Designing a small binder for a Pseudomonas PAAR domain-containing protein

An exposed strand edge poses a chemical problem: its backbone needs hydrogen-bond partners, while the side chains around it mix oily surfaces with charges. The target here, a PAAR domain-containing protein from Pseudomonas, offers such an edge to a 66-residue minibinder. All structures and binding changes below are computed, and none has been confirmed by measurement.

Target sequence: MNAPPLPLYTNEVSPEFLCRLDDSPFTEEQLAGFDNEVMAIIHLQQAYTEEHRPYAIYRVATEGSQTRYGGVIQQAAAPLVFTLDNGQKVTAAQKGDYVVYADGGTAQIITGAGEGDNDLALVGSRLCNGDEIINTLQGSYLLVAREGVSMAEDFLPSIEGAETNE

Starting binder: RRARYRAIGPARFDRPSGTEVLLPLGKAVTADLSREDREDALVPAIEETDDGLEPRAVLLSELLDQ

A model of the two together, with the target as the first chain:
């Protein structure tokens, strides 16, 4: 055993994590120092986040993401690169990229964030063989779902369950 | 050329998917940014002045253009 496993991230987060997504980045002292024009902007932002509270997050899958049936994303082609905490750079995956299994077989990613979001693959994306991406190496780039905001039809669409379960 | 602002939180964008992206400036390299995202997104930042550091809410366009 030569290296520790890299940290792996999922979409599972605590209610506290969701609540903190909208925490002010400013201290109370800093807020007290802002003029009225800046405070008006901050209050409008707060009103938006209070009306549209987060209920879920989705993380972008990368090279090194694993799947439920034991596959790994080895070649990722999306136009987005992450620098991990250890300095390693990993590329985001997208619909159409392949997952590789231990036996050398492959399966293609067929769902993601949708065409309007570069078809980015996410934790939760499905593969053509029914497999699913279950984790990712990057934890900081988030797609946040908010109450009252409709999701696009091609955002992680359901593709297989209805026909077999009638 | 010295940067006027330093981001202290993520850039935030609404996406066609219906999600809001939280983009960690400095940890992710390049996503295409629409003109609307650049002109409407606010980023919490610190401004360096001759008198010290001051907290600001800055348009993403100003942060990227510095």
């Amino acid at each position: 055993m030569n290296a520790p496993p890299l940290p792996l991230y999922t979409n599972e987060v605590s209610p506290e994590f969701l609540c903190r997504l909208d925490d002010s980045p400013f201290t109370e002292e800093q807020l007290a120092g802002f003029d009225n024009e800046v405070m008006a902007i901050i209050h409008l932002q707060q009103a938006y986040t209070e009306e549209h509270r987060p209920y879920a997050i989705y993380r972008v899958a990368t090279e090194g993401s694993q799947t439920r049936y034991g596959g790994v994303i080895q070649q990722a082609a999306a136009p987005l690169v992450f620098t991990l905490d250890n300095g390693q750079k990993v590329t985001a995956a997208q619909k159409g990229d392949y997952v590789v299994y231990a036996d050398g077989g492959t399966a293609q990613i067929i769902t993601g964030a949708g065409e309007g979001d570069n078809d980015l693959a996410l934790v939760g994306s499905r593969l053509c063989n029914g497999d699913e991406i279950i984790n990712t190496l990057q934890g900081s780039y988030l797609l946040v779902a908010r109450e009252g905001v409709s999701m696009a039809e091609d955002f992680l669409p359901s593709i297989e369950g209805a026909e077999t379960n009638e | 050329r010295r940067a006027r602002y330093r981001a202290i939180g993520p850039a935030r964008f609404d996406r066609p998917s219906g999600t809001e992206v939280l983009l960690p400036l400095g940890k992710a390299v390049t996503a295409d940014l629409s003109r609307e995202d650049r002109e409407d997104a606010l980023v919490p930042a610190i401004e360096e002045t001759d008198d010290g550091l001051e907290p600001r809410a800055v348009l993403l366009s100003e942060l990227l253009d510095q």

Mutations and numbered positions belong to the binder, while names such as L142 refer to the target.

Do L to V at position 22 and P to L at position 24 undermine the starting design? No, they are predicted to build on it, giving the best design so far. Valine keeps the backbone hydrogen bond to L142 and the contact with V144. Leucine takes over the side-chain contact with L142 and adds a backbone bond to S140, plausibly because it has the amide hydrogen that proline lacks.

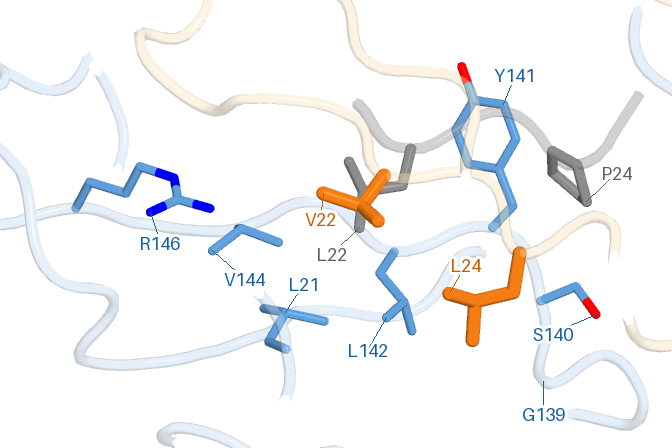
L to V at position 22 and P to L at position 24, near L142, V144 and S140, with old side chains gray, new ones orange and target residues blue. Only one of the repeated predictions is pictured each time, with dashes for its possible hydrogen bonds; the discussion ignores those that don't recur across predictions.

What is the verdict on T to N at position 19 with L to F at position 42? Looser, by prediction. Asparagine hydrogen-bonds to D117 and A152 but gives up L143, V144 and F155, probably a poor trade in an oily patch. Phenylalanine loses leucine's contact with I41.

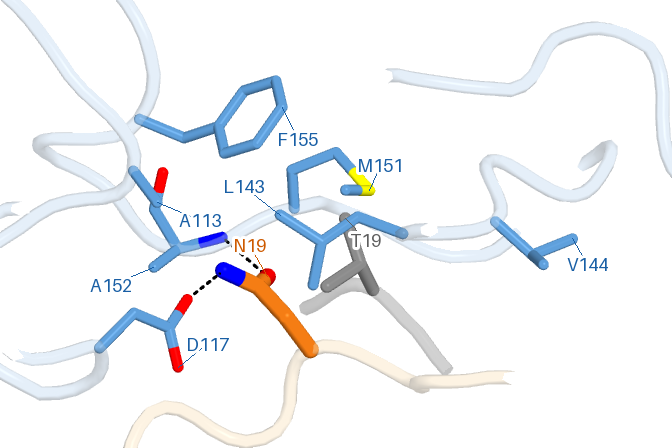
T to N at position 19, near D117, L143, M151 and F155.

Should I prioritize A to G at position 28 with A to I at position 57? Yes, predicted binding rises, and this becomes the best design so far. Loop position 28 only grazes the target either way. At strand position 57, alanine meets V38 whereas isoleucine reaches F26 and I42, making added hydrophobic contact the likelier cause.

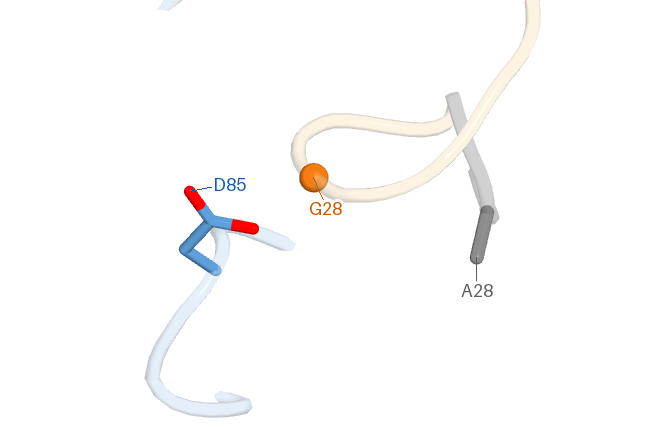
A to G at position 28 near D85, with the old binder overlaid on the new pose.

Would A to V at position 31 with I to L at position 46 be worth keeping? No, computed binding declines. Alanine rests against F82, but valine loses that contact, suggesting a fit suited to a small side chain. Position 46 only brushes Q30 in both designs.

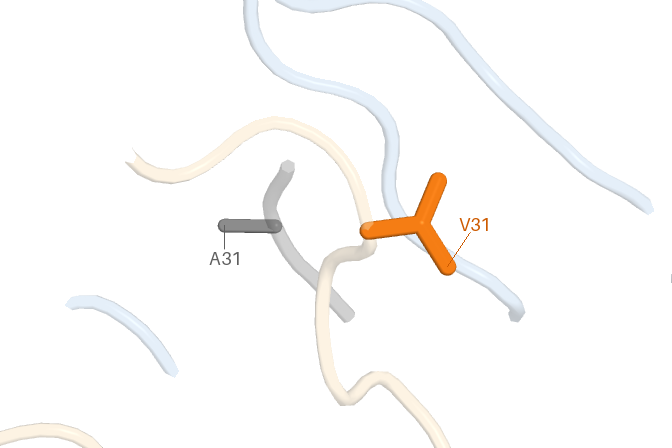
A to V at position 31, with the old binder overlaid on the new pose and no target residue close enough to draw.

After V to L at position 21 and R to Q at position 56, how does the binder compare? It is predicted to bind worse than the best design so far. Leucine adds L143 to valine's contact with Y141, but position 13 loses Y141 and position 15 loses its hydrogen bond to N118. The longer side chain may unsettle its neighbours. Position 56 stays peripheral.

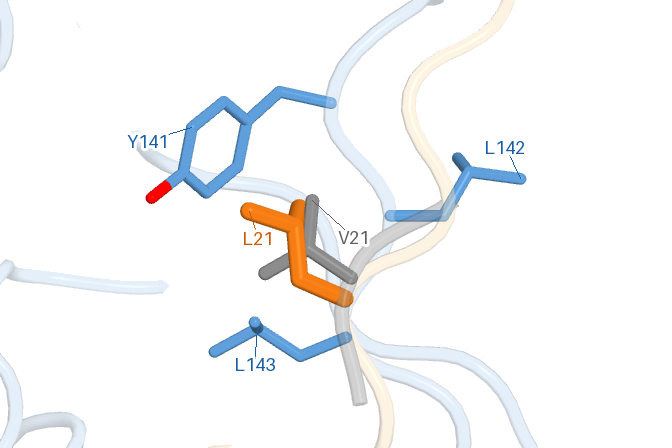
V to L at position 21, near Y141 and L143.

Does binding rise after L to E at position 23 and L to K at position 24? No, it is predicted to fall sharply, and the mutant cannot be placed reliably on the target. The leucines lie against S140, Y141 and L142, where charged replacements would probably be costly to shield from water.

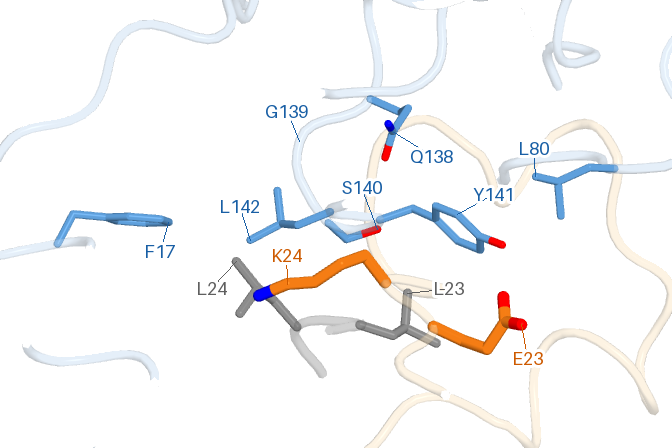
L to E at position 23 and L to K at position 24, near S140, Y141 and L142, with the mutant overlaid on the earlier pose.

Do V to L at position 22 and P to W at position 55 undermine the best design so far? Yes, according to the prediction. Leucine keeps valine's contacts and adds L21, while tryptophan meets F26, Q30 and F34 just as proline does. Position 29 loses touch with S140, but the contacts offer no clear explanation.

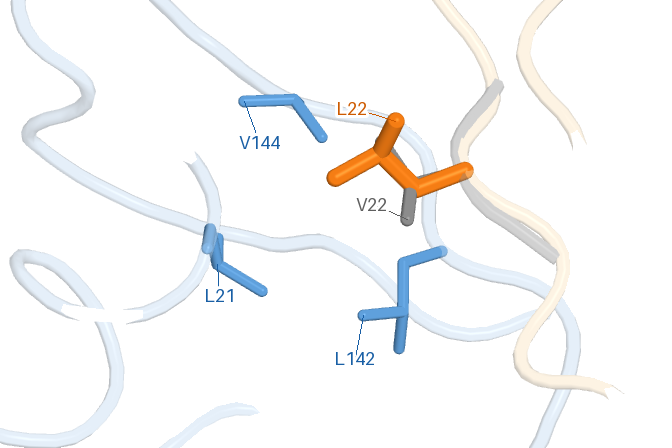
V to L at position 22, near L21, L142 and V144.

Is binding tighter, looser or the same with V to A at position 22 and D to P at position 32? Looser, as modelled. Alanine keeps the backbone bond to L142 but no longer reaches V144. Proline touches V81 yet loses aspartate's backbone bond to it. Either loss could matter.

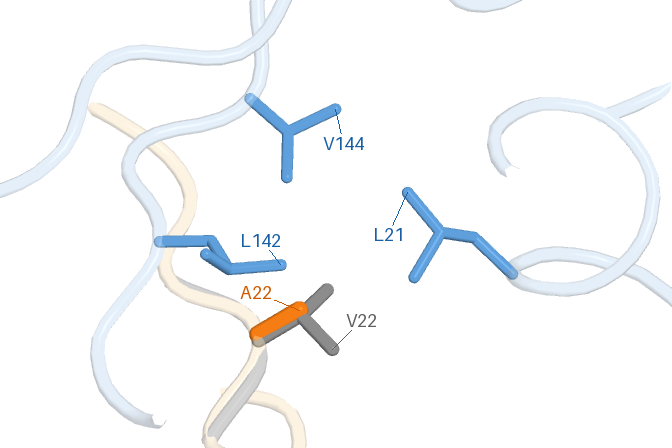
V to A at position 22, near L142 and V144.

Should I prioritize E to Y at position 20 with L to M at position 24? No, predicted binding falls. Tyrosine lies against Y48 and R146 and keeps the backbone bond to V144, but forfeits glutamate's salt bridge to R146. Methionine reproduces leucine's contacts, so the lost charge pair is the more visible suspect.

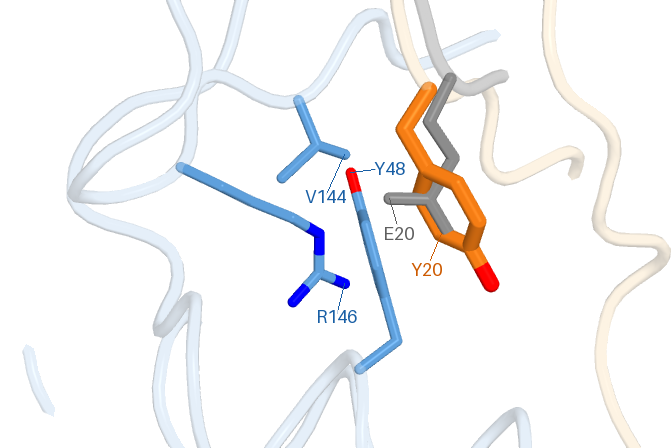
E to Y at position 20, near Y48, V144 and R146.

Would T to I at position 19 with V to S at position 29 be worth adopting? Yes, computed binding improves, making this the best design so far. Threonine touches L143, and isoleucine extends that to oily M151 and F155. Serine retains valine's contacts with F82, L84 and Q138 while adding hydrogen bonds to G139 and S140. Both mutations may contribute.

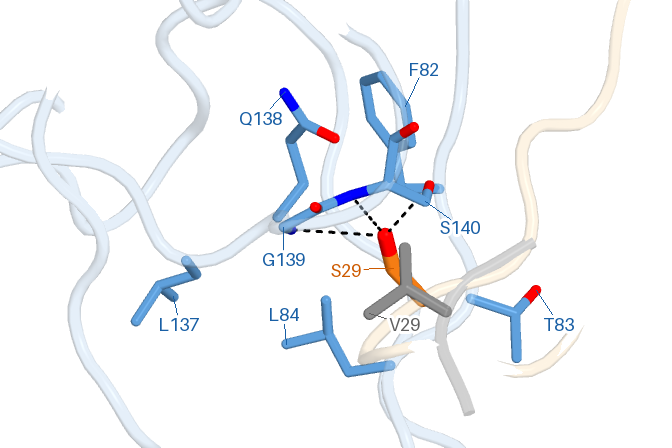
V to S at position 29, near F82, L84, G139 and S140.

How does the binder fare after L to Y at position 24 and P to K at position 55? It is expected to bind worse. Tyrosine keeps S140 and L142, and lysine keeps F26, Q30 and F34. The unchanged partners do not explain the drop, though a charge may sit poorly beside phenylalanines.

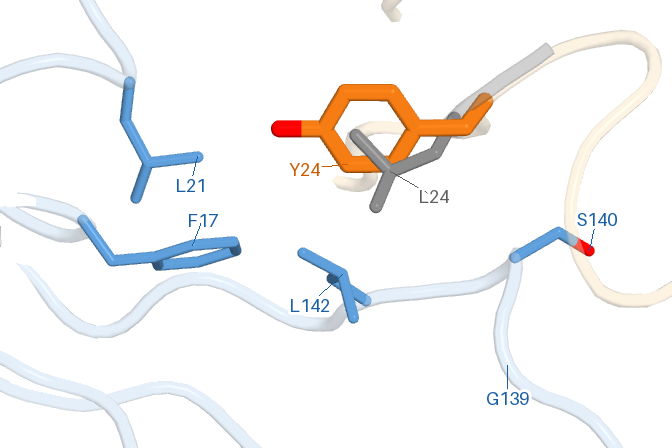
L to Y at position 24, near S140 and L142.

Does binding rise after R to F at position 12 and D to L at position 32? No, the predicted fall is large. Arginine hydrogen-bonds to the backbone of L21, whereas phenylalanine hardly reaches the target. Easing the likely repulsion from R146 does not appear to compensate. At position 32, leucine keeps the backbone bond to V81 but loses the snug contact with it.

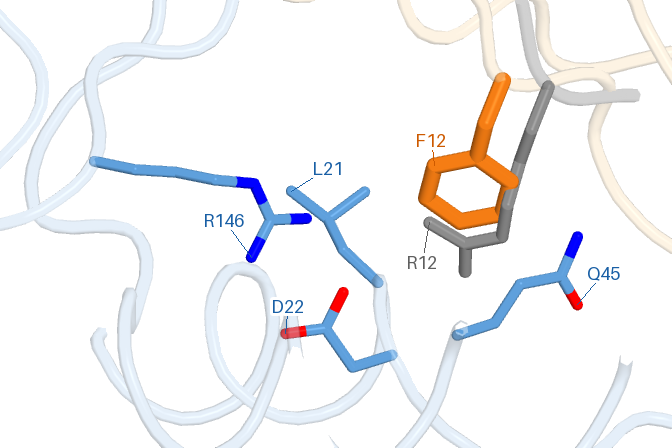
R to F at position 12, near L21, D22 and R146.

Do L to I at position 23 and R to N at position 56 undermine the best design so far? No, the mutant keeps pace in the prediction, though it is not carried forward. Isoleucine covers S140 and Y141 as leucine does, and position 56 remains at the fringe near F26 and F34.

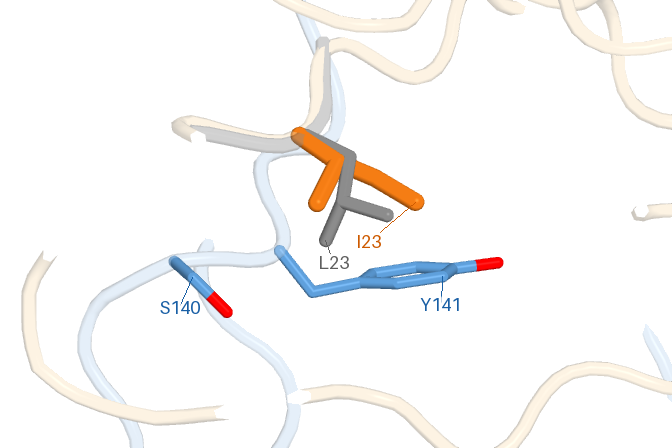
L to I at position 23, near S140 and Y141.

What is the verdict on V to W at position 21 with I to V at position 57? Predicted binding is looser. Tryptophan spreads beyond Y141 to V60, A113, L142 and L143 and hydrogen-bonds to D117. However, the binder's arginine at position 15 loses its salt bridge to D117 and its bond to N118, perhaps crowded out. The shorter valine at position 57 also loses I42.

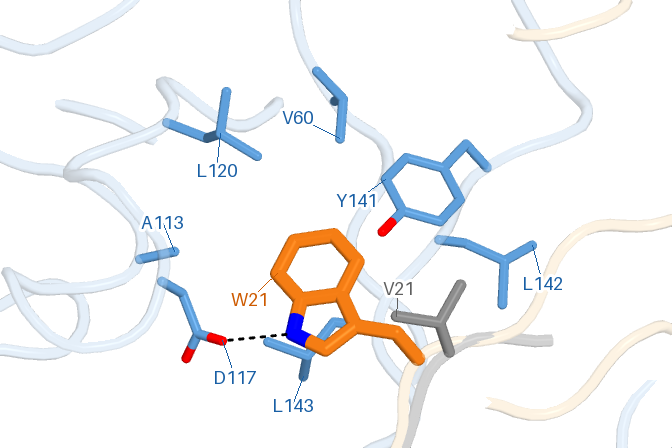
V to W at position 21, near V60, A113, D117 and Y141.

Should I prioritize L to V at position 23 with K to E at position 27? There is no particular reason to, since computed binding is about the same, and the best design so far stands. Valine gives up S140 but still covers Y141. Loop position 27 scarcely meets the target, which may explain why reversing its charge is tolerated.

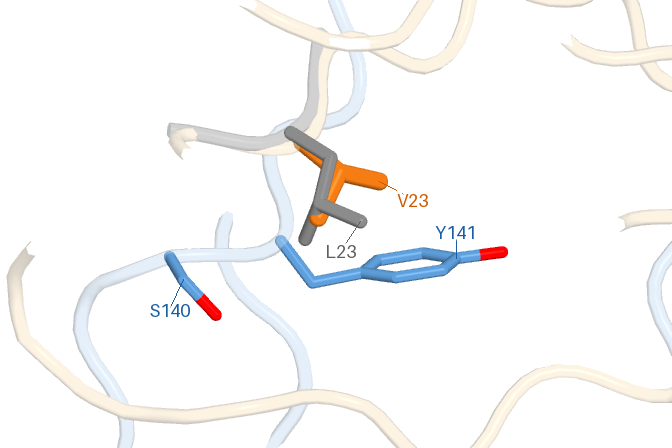
L to V at position 23, near S140 and Y141.

Would V to Q at position 21 with L to Q at position 23 be worth keeping? No, predicted binding declines. Glutamine at position 21 hydrogen-bonds to D117 and Y141, while position 15 loses its salt bridge to D117, suggesting competition. Glutamine at position 23 keeps only Y141, as valine does, so its polarity may matter more than the loss of S140.

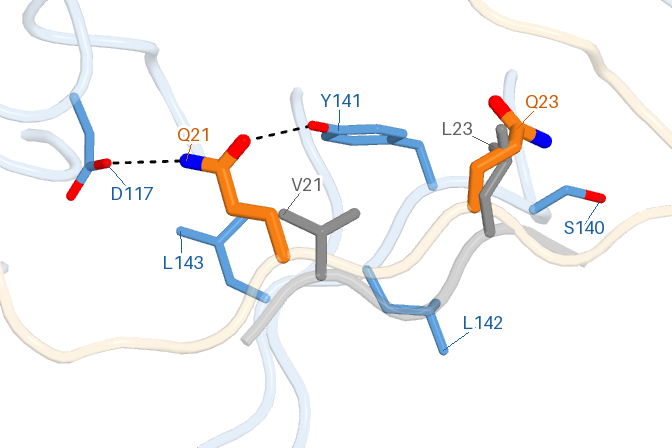
V to Q at position 21 and L to Q at position 23, near D117, S140 and Y141.

After P to L at position 55 and R to L at position 56, how does the binder compare? It binds worse in the model. Position 55 keeps F26 and F34 but loses Q30, position 56 has no lasting contact, and position 57 loses F26. Proline's rigid ring may help hold this strand in place.

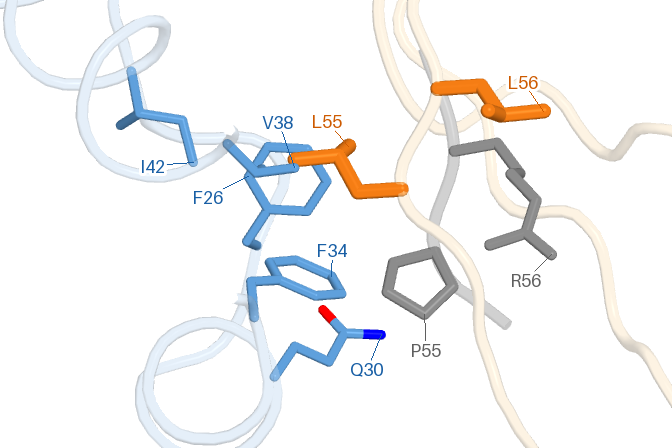
P to L at position 55 and R to L at position 56, near F26, Q30 and F34.

The overall best design carries L to V at position 22, P to L at 24, A to G at 28, A to I at 57, T to I at 19 and V to S at 29. It is predicted to bind far better than the start, with a confidently modelled interface.

Final binder: RRARYRAIGPARFDRPSGIEVVLLLGKGSTADLSREDREDALVPAIEETDDGLEPRIVLLSELLDQ

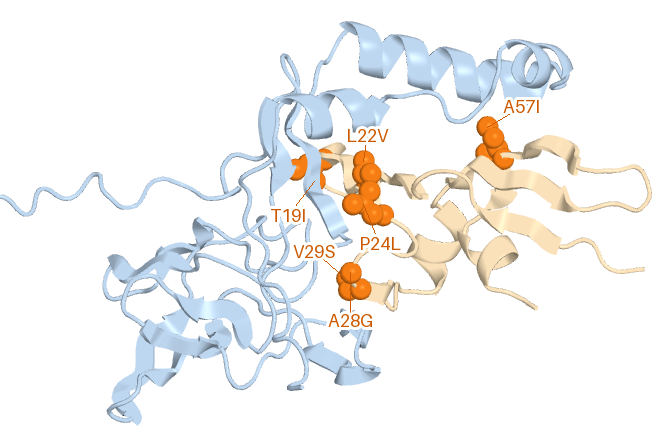
The final complex, with the target pale blue, the binder pale orange and side chains that differ from the start as orange spheres.

What does this target want from a binder? Mutations come in pairs here, so single-position preferences are inferences. The predictions favor a backbone that pairs with V144, L142 and S140 through positions 20, 22 and 24, and with V81 through position 32. They favor aliphatic side chains along the central strand: isoleucine at 19, valine at 21 and 22, leucine, isoleucine or valine at 23, and leucine at 24. Proline at 55 and isoleucine at 57 suit the patch around F26, and alanine at 31 suits F82.

The favored polar groups have specific partners: arginine at 12 for the L21 backbone, arginine at 15 for D117 and N118, glutamate at 20 for R146, and serine at 29 for G139 and S140. The predictions argue against charges at 23 and 24, larger side chains at 21, proline at 24 or 32, and trading the polar anchors at 12 and 20 for aromatic rings.